Designing an antibody against a type II secretion system F family protein

The target was a type II secretion system F family protein from the Terrabacteria group, possibly a single domain of it.

Target sequence: MQVTAEELRDWTRDFYNVLMEPNGSSLLDLFSSTIAKQPNHHFQRVLMEVRDALMAGHSLSGAMSQHPDVFNATYITIIRYGEIYGEVDLTLQRFLERPEDMQPRCQVRPPQ

Starting antibody Fv, with heavy chain (HC) and light chain (LC) each numbered sequentially: VH: QVQLVQSGAEVKKPGASVKVSCKASGYNFNLFGIHWVRQAPGQGLEWIGKISPEFGYTHFNQKFEDRATLTVDRSTSTVYMELSSLRSEDTAVYYCAKKRNYGFLYWGQGTTVTVSS VL: DIQMTQSPSSLSASVGDRVTITCRTSGNVRNRLAWYQQKPGKAPKLLIYNANSLADAVPSRFSGSGSGTDYTLTISSLQPEDFATYYCQHNSELPLTFGGGTKVEIK

In silico complex, binder last:
Amino acid sequence: MQVTAEELRDWTRDFYNVLMEPNGSSLLDLFSSTIAKQPNHHFQRVLMEVRDALMAGHSLSGAMSQHPDVFNATYITIIRYGEIYGEVDLTLQRFLERPEDMQPRCQVRPPQ
Amino acid sequence: QVQLVQSGAEVKKPGASVKVSCKASGYNFNLFGIHWVRQAPGQGLEWIGKISPEFGYTHFNQKFEDRATLTVDRSTSTVYMELSSLRSEDTAVYYCAKKRNYGFLYWGQGTTVTVSS
Amino acid sequence: DIQMTQSPSSLSASVGDRVTITCRTSGNVRNRLAWYQQKPGKAPKLLIYNANSLADAVPSRFSGSGSGTDYTLTISSLQPEDFATYYCQHNSELPLTFGGGTKVEIK
């Protein structure tokens, strides 16, 4: 079953909220906690594959880019921007507040 | 629990360099930048710069750009701030800090750097 | 660089007083405005972010308001533990800058 934009937004909100918890959990643990909540089993499988790629040492944007049917280029650009500038929380917040108006910054620097 | 633990106090002579460490724990080190802020005795707060651990991106307050260096050791989740060509006016408490949203929610305990003859 | 003008620089107040501190910015910071409390020998403590959002575990007597270039921190009923120095700070663009501080003292 194809992942809808609403399902992606709802998961993104859940991930953002869990990521902001001051509880000491690892990214892997936090990410894992969001998977079981998803009613769409295809989305669960995609998120499990993203988690596995994180375990293998891929960046979050790199892991997500392997699933373009769920995470489109705009979404990946948002995540990558936050990773480059250390502002993943702020870029997710901006996405959740105004996804239709969100633009990547005019520059995404190539990885060094 | 998010913690930022800094190295101990330093006493330096003018012209020397100082390197202050900030060890982070309790969160996803690679996803969030570490900022550095200083406070001279009896003075306000001054932002020095930031480093993003994943790609090592740095941005500095222009005042410090020619003397400050930020580096990261991802294996120990530690950021280092080095300030060179020290002057007496660099005497301050140096803090590392991490944002949550648009505010510095987490601060290191501070590292006193004293520059004197 | 956005300059932050905080006023007053100090004030004297009694327990129970309503305290108002203002922060004016040289450019629109789009509500990316934080308030901190600092006691001697301690790191700053975040009170307010995004102009009016209360940080976790901060008492509800603290509130923030304002927009654009004019922002206000209010303490509705001052408590003994609130005697401290308060700073505003913007997160709109780099470099990040802080206000000069407001020392709140016992009258």
């Amino acid at each position: 079953m194809q992942v809808t934009a609403e399902e992606l937004r709802d998961w993104t909100r859940d991930f953002y909220n869990v990521l902001m918890e001051p509880n000491g959990s690892s990214l892997l643990d936090l990410f894992s906690s969001t998977i079981a909540k998803q009613p769409n089993h295809h989305f669960q499988r995609v998120l499990m594959e993203v988690r596995d790629a994180l375990m293998a040492g891929h960046s979050l944007s790199g892991a997500m880019s392997q699933h373009p049917d769920v995470f489109n280029a705009t979404y990946i650009t948002i995540i990558r921007y936050g990773e480059i500038y250390g502002e993943v929380d702020l870029t997710l917040q901006r996405f959740l507040e105004r996804p239709e108006d969100m633009q990547p910054r005019c520059q995404v620097r190539p990885p060094q | 629990q998010v913690q930022l633990v800094q190295s101990g106090a330093e006493v330096k002579k003018p012209g020397a360099s100082v390197k202050v460490s900030c060890k982070a724990s309790g969160y996803n080190f690679n996803l969030f930048g570490i900022h550095w802020v200083r406070q001279a005795p009896g003075q306000g707060l001054e932002w020095i710069g930031k480093i993003s651990p994943e790609f090592g991106y740095t941005h500095f307050n222009q005042k410090f750009e020619d003397r400050a260096t930020l580096t990261v050791d991802r294996s120990t989740s530690t950021v280092y701030m080095e300030l060179s060509s020290l002057r007496s006016e660099d005497t301050a408490v140096y803090y590392c800090a991490k944002k949550r949203n648009y505010g510095f929610l987490y601060w290191g305990q501070g590292t006193t750097v004293t520059v004197s003859s | 660089d956005i300059q932050m003008t905080q006023s007053p620089s100090s004030l004297s107040a009694s327990v129970g007083d309503r305290v108002t501190i203002t922060c004016r910015t040289s450019g629109n910071v789009r509500n990316r405005l934080a308030w901190y409390q600092q006691k001697p020998g301690k790191a700053p403590k975040l009170l307010i972010y995004n102009a009016n959002s209360l940080a976790d575990a901060v008492p509800s007597r603290f509130s923030g308001s304002g927009s654009g270039t004019d922002y206000t921190l209010t303490i509705s009923s001052l408590q003994p533990e609130d005697f401290a120095t308060y700073y505003c700070q913007h997160n709109s663009e780099l470099p990040l800058t802080f206000g000069g501080g407001t020392k709140v003292e016992i009258k």

Every structure and every effect on binding described here was predicted by computation, not measured.

The first design carried HC Y57L, in CDR-H2, and was predicted to be neutral against the starting antibody, which remained the reference. Neither could be placed on the target with confidence, so there were no reliable contacts to compare. Leucine kept hydrophobic bulk while giving up the ring and hydroxyl of tyrosine, which suggested that neither feature was essential at this stage.

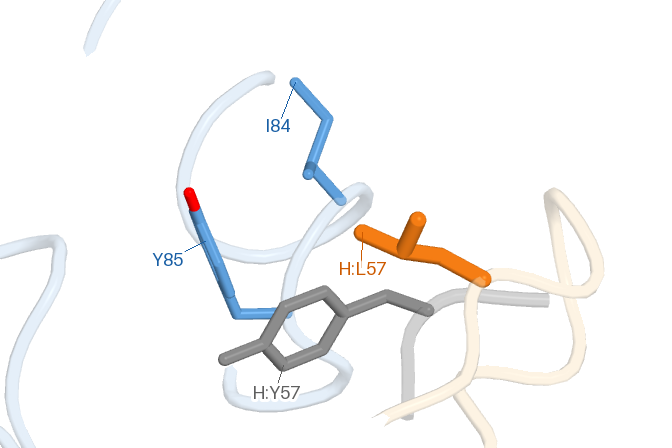
HC Y57L near target I84 and Y85, with the old side chain in gray, the new one in orange and target residues in blue. Only one of the repeated predictions is pictured each time, with dashes for its possible hydrogen bonds; some don't hold up in repeat predictions, and the text doesn't count them.

With HC F32L, in CDR-H1, predicted affinity stayed about level and the reference was kept. The binding geometry was uncertain with either residue. Phenylalanine and leucine are both sizeable and nonpolar, so a plausible reading was that one could stand in for the other.

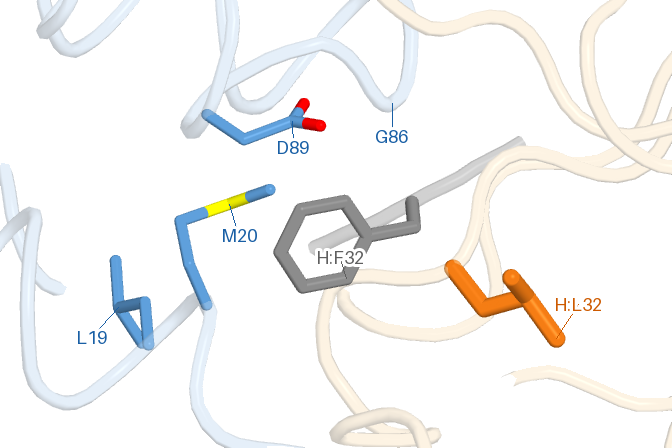
HC F32L with target L19, M20, G86 and D89.

HC F32G was disfavored by the calculation. Glycine removed the side chain altogether and gave the backbone more freedom. No dependable pose emerged, but the contrast with leucine suggested that position 32 needed some bulk, whether to meet the target or to support its own loop.

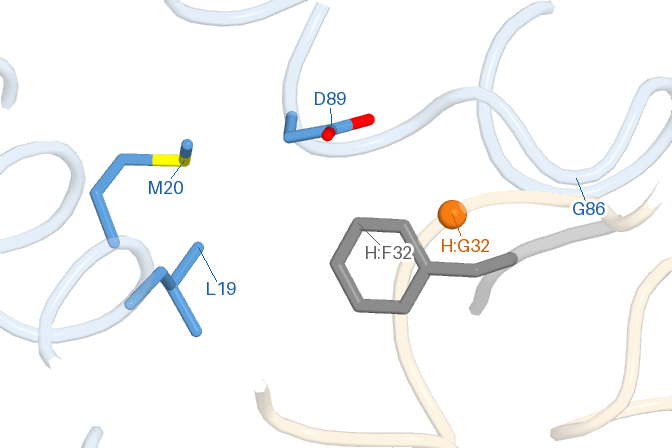
The HC F32G swap beside target L19, M20, G86 and D89.

The design with HC F32S was predicted to bind worse than the reference, and its placement was again unresolved. Serine offered a small side chain with a hydroxyl able to form hydrogen bonds. That apparently did not replace the nonpolar surface of the phenyl ring.

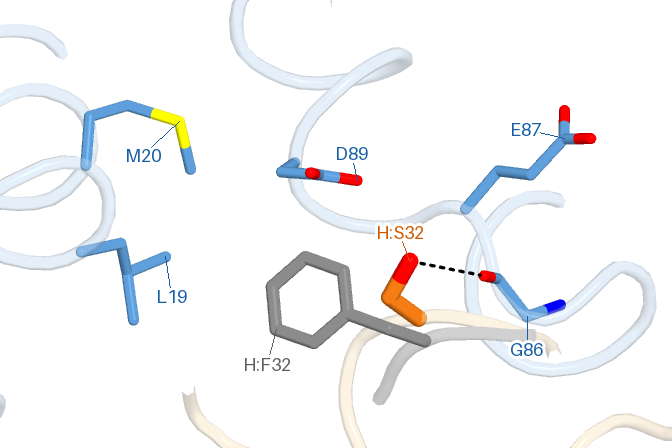
HC F32S shown with target L19, M20, G86, E87 and D89.

Back in CDR-H2, HC Y57P was inferior by the score. Proline restricts backbone rotation and has no amide hydrogen to donate. Since leucine had been tolerated here, the cost may have come from a distorted loop or from proline's shorter reach, although no trustworthy contacts were available to decide.

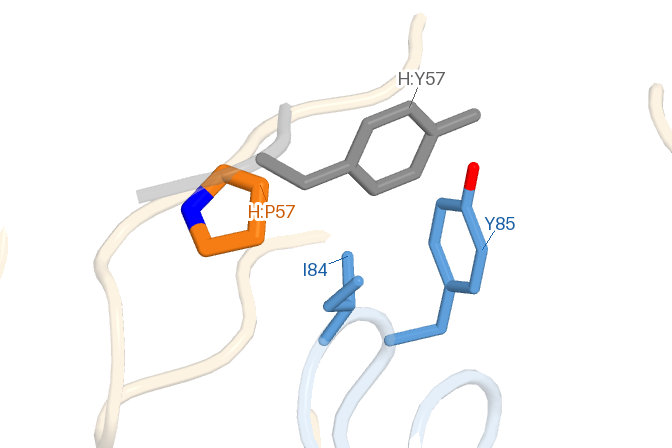
HC Y57P alongside target I84 and Y85.

Predicted affinity decreased with HC G33R, in CDR-H1. This swap put a long, positively charged side chain where there had been none. Glycine often occupies places with little room or unusual backbone angles, so crowding and strain were both possible causes. The docking was too uncertain to identify a clash.

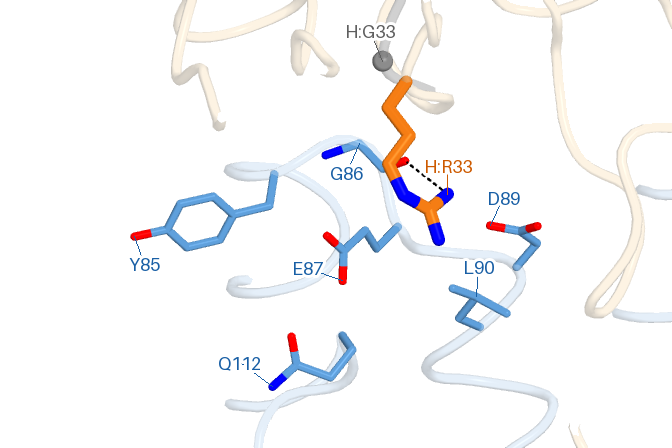
HC G33R with target Y85, G86, E87, D89, L90 and Q112.

HC K99L, at the base of CDR-H3, was predicted to be deleterious. It replaced a flexible, positive side chain with a branched, neutral one. The charge may have helped against a target rich in acidic residues, or the lysine may have supported the loop. Without a settled pose, both ideas remained inferences.

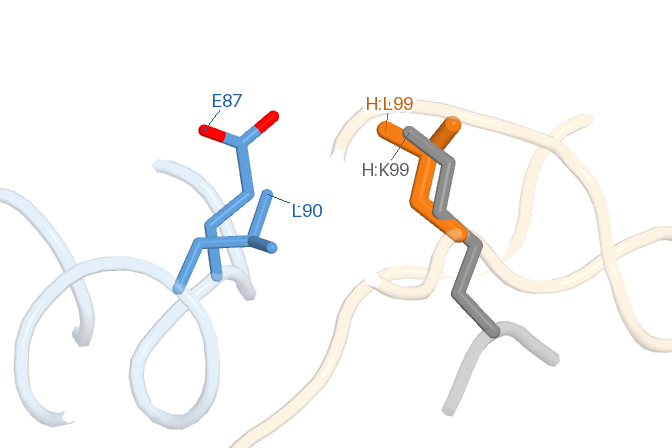
HC K99L and target residues E87 and L90.

The calculation disfavored HC F32P, another design with no reliable orientation on the target. Proline is largely nonpolar, but its compact ring folds back onto the backbone and cannot reach as far as leucine or phenylalanine. The result fitted a need for hydrophobic bulk, with backbone strain as a possible added cost.

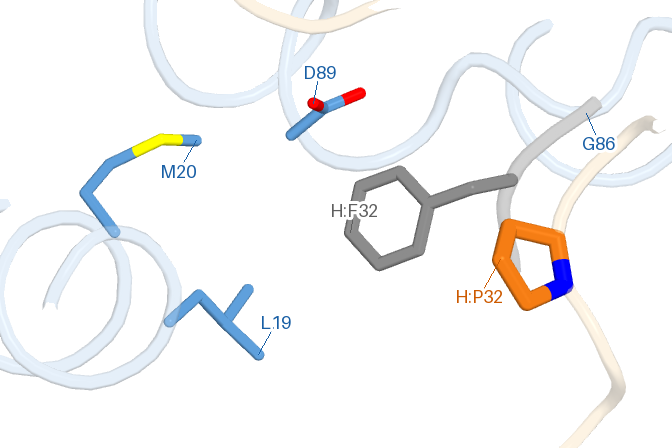
HC F32P next to target L19, M20, G86 and D89.

On the other chain, LC R32I in CDR-L1 left predicted affinity essentially unchanged, and the reference stood. Contacts could not be assigned before or after the swap. Exchanging a long cation for a branched hydrocarbon is a substantial chemical change, so the flat response suggested that little depended on this side chain.

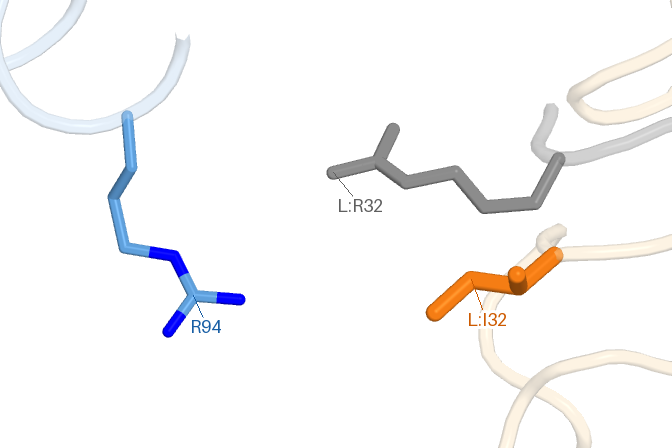
LC R32I shown with target R94.

LC R32N was predicted to be neutral as well, and the pose remained in doubt. Asparagine removed the charge while keeping a polar group. With charged, nonpolar and neutral polar residues all faring alike, this position appeared to contribute little to recognition.

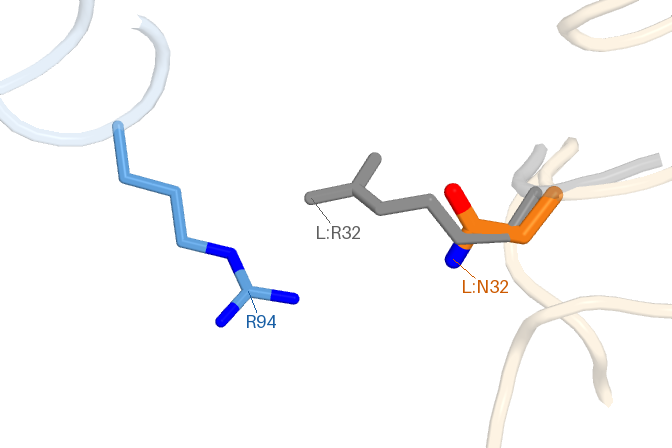
The LC R32N swap and target R94.

For HC L31S, in CDR-H1, predicted affinity decreased. A branched hydrophobic side chain gave way to a small polar one, as in the serine swap at neighboring position 32. The model supplied no firm contacts, but the two results together hinted that nonpolar surface mattered along this stretch of the loop.

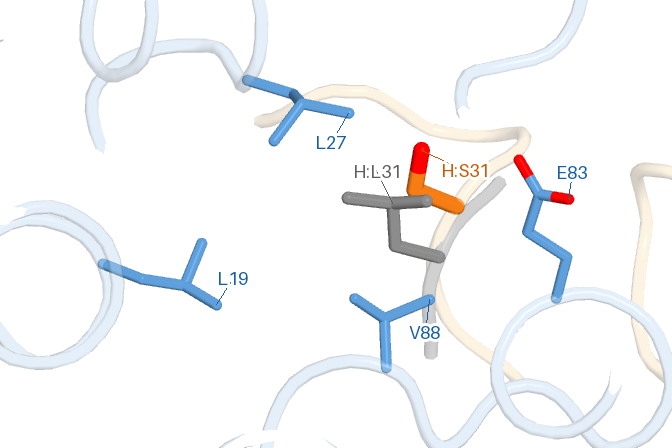
HC L31S among target L19, L27, E83 and V88.

HC F32A was inferior to the reference by the score, again without a credible pose. Alanine is nonpolar and avoids both the flexibility of glycine and the constraints of proline. Its decline therefore pointed to lost size as the simplest shared explanation at position 32, where only leucine had matched phenylalanine.

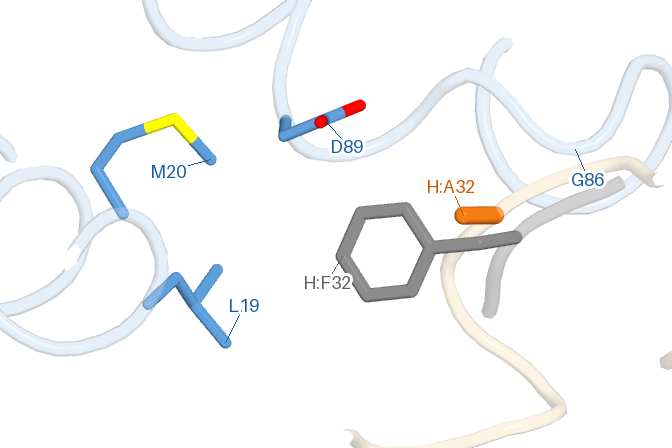
HC F32A with target L19, M20, G86 and D89.

A design carrying HC S52E, in CDR-H2, was predicted to bind worse. Glutamate is longer than serine and negatively charged, so it may have been too large for the site or costly to bury. Its position against the target was too uncertain to separate these causes. The starting antibody was still the reference.

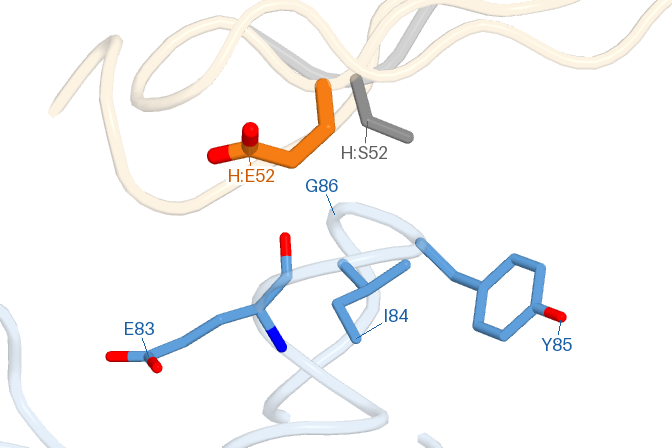
HC S52E beside target E83, I84, Y85 and G86.

HC E54M, also in CDR-H2, was strongly favored by the calculation and became the new reference. Whereas the glutamate version had no dependable placement, this design had an interpretable interface, with HC M54 resting against target S59. Methionine has a similar reach to glutamate but is uncharged and easier to remove from water. The gain could have reflected better packing, the removal of a negative charge facing an acidic target, or both.

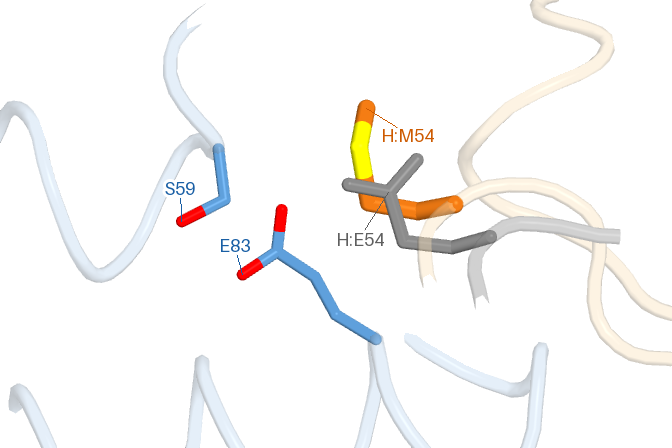
HC E54M with target S59 and E83.

Adding HC S52A to that reference produced a large increase in predicted affinity, and the design carrying both swaps became the reference in turn. HC S52 had hydrogen-bonded to the backbone of target I84, Y85 and G86 and had lain against Y85. Alanine kept the packing on Y85 but lost the hydrogen bonds, and HC Y57 also lost its contact with target I84.

These losses did not explain the gain. One possibility was that the serine's hydrogen bonds did not repay the cost of stripping water from its hydroxyl, while a methyl group fitted without that cost. Together with the earlier glutamate result, this suggested a snug site suited to a small, nonpolar residue.

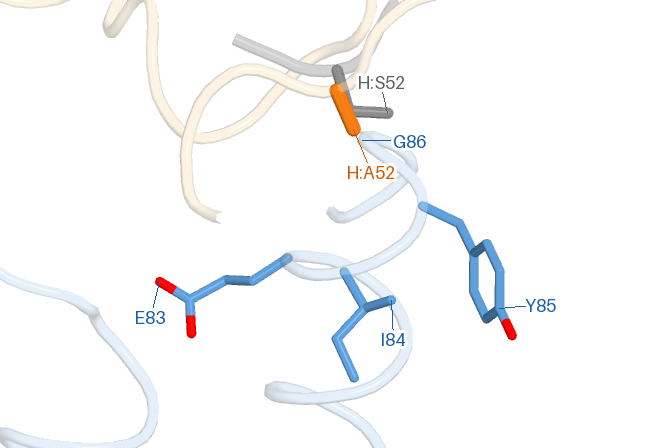
HC S52A shown with target E83, I84, Y85 and G86.

HC N30V, in CDR-H1, was predicted to be deleterious relative to the two-swap reference and was not kept. The asparagine had only grazed target G57, and the valine made a similarly marginal contact with target L54. Elsewhere, HC F55 gained packing against target R80, while HC L31 lost its contact with target L19. The branched valine may have shifted the loop, giving up a useful hydrophobic contact for little in return.

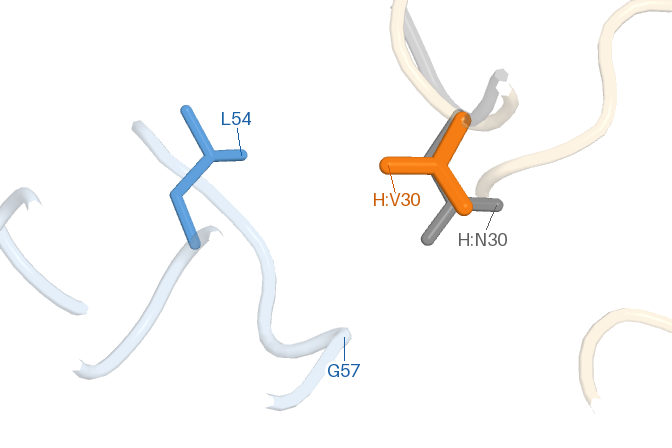
HC N30V near target L54 and G57.

HC Y57W made no appreciable difference to predicted affinity, so the reference retained tyrosine. Both aromatic side chains leaned on target Y85, and the larger tryptophan ring found no new partner. Along with the earlier tolerance of leucine, this suggested that the position accepted a range of bulky side chains without rewarding extra size.

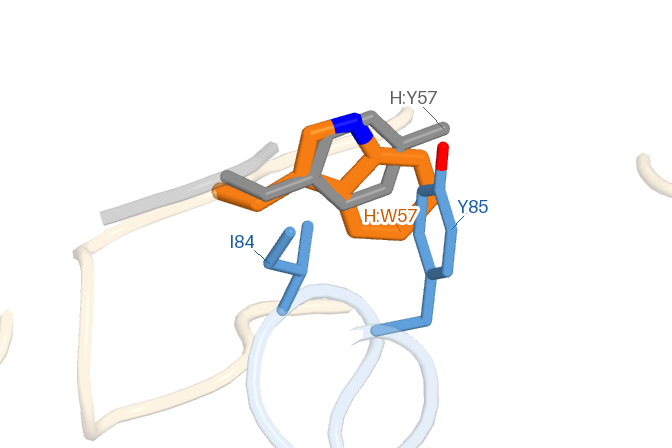
HC Y57W with target I84 and Y85.

The best design overall was HC S52A/E54M. It was predicted to bind far better than the starting antibody, although its modelled interface was only moderately confident.

Final sequence: VH: QVQLVQSGAEVKKPGASVKVSCKASGYNFNLFGIHWVRQAPGQGLEWIGKIAPMFGYTHFNQKFEDRATLTVDRSTSTVYMELSSLRSEDTAVYYCAKKRNYGFLYWGQGTTVTVSS VL: DIQMTQSPSSLSASVGDRVTITCRTSGNVRNRLAWYQQKPGKAPKLLIYNANSLADAVPSRFSGSGSGTDYTLTISSLQPEDFATYYCQHNSELPLTFGGGTKVEIK

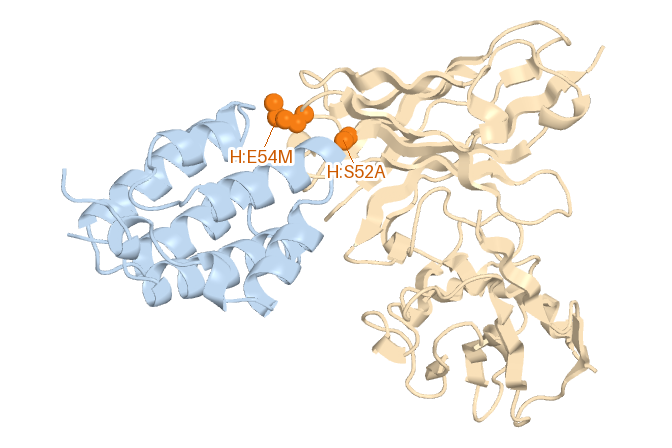
The whole final complex, with the target in pale blue, the antibody in pale orange and the side chains that differ from the start as orange spheres.

In this model the HC carried the interface, and the predictions favored a largely uncharged, hydrophobic face on CDR-H2. HC A52 and Y57 packed against target Y85, HC F55 against target S59, E83 and I84, and HC M54 against target H58 and S59. The preferred pattern was a small nonpolar residue at 52, methionine over glutamate at 54, and a bulky residue at 57. Repulsion from target E83 might help explain why glutamate fared less well at both 52 and 54.

In CDR-H1, the predictions favored hydrophobic bulk at 31 and 32 and glycine at 33. HC L31 met target L19, L54 and V88, while HC F32 met target L19 and D89, which offered a likely reason why shrinking either was costly. HC G33 formed a backbone-to-backbone hydrogen bond with target G86, a close approach that probably left little room for arginine. HC N28 added packing on target L27.

Polar contacts completed the modelled site. HC K50 formed a salt bridge with target E87 and a hydrogen bond to the backbone of Y85, and framework residue HC R74 bonded to the backbone of target G57. In CDR-H3, HC R100 lay against target M20 and hydrogen-bonded to its backbone. HC N101 bonded to target Y16 and, through its own backbone, to D89, while HC Y102 rested on target L90. These positions were never varied, so their individual value was untested.

The calculations argued against small residues at HC 31 and 32, proline at 32 and 57, valine at 30, arginine at 33 and glutamate at 52 and 54. They also preferred lysine to leucine at HC 99, for reasons the final contacts did not reveal, and were indifferent to the swaps at LC 32. Overall, the predictions favored a binder that covered the target's helical patch around L19 with hydrophobic side chains, approached Y85 and G86 with small residues, and reached S59 with an uncharged one.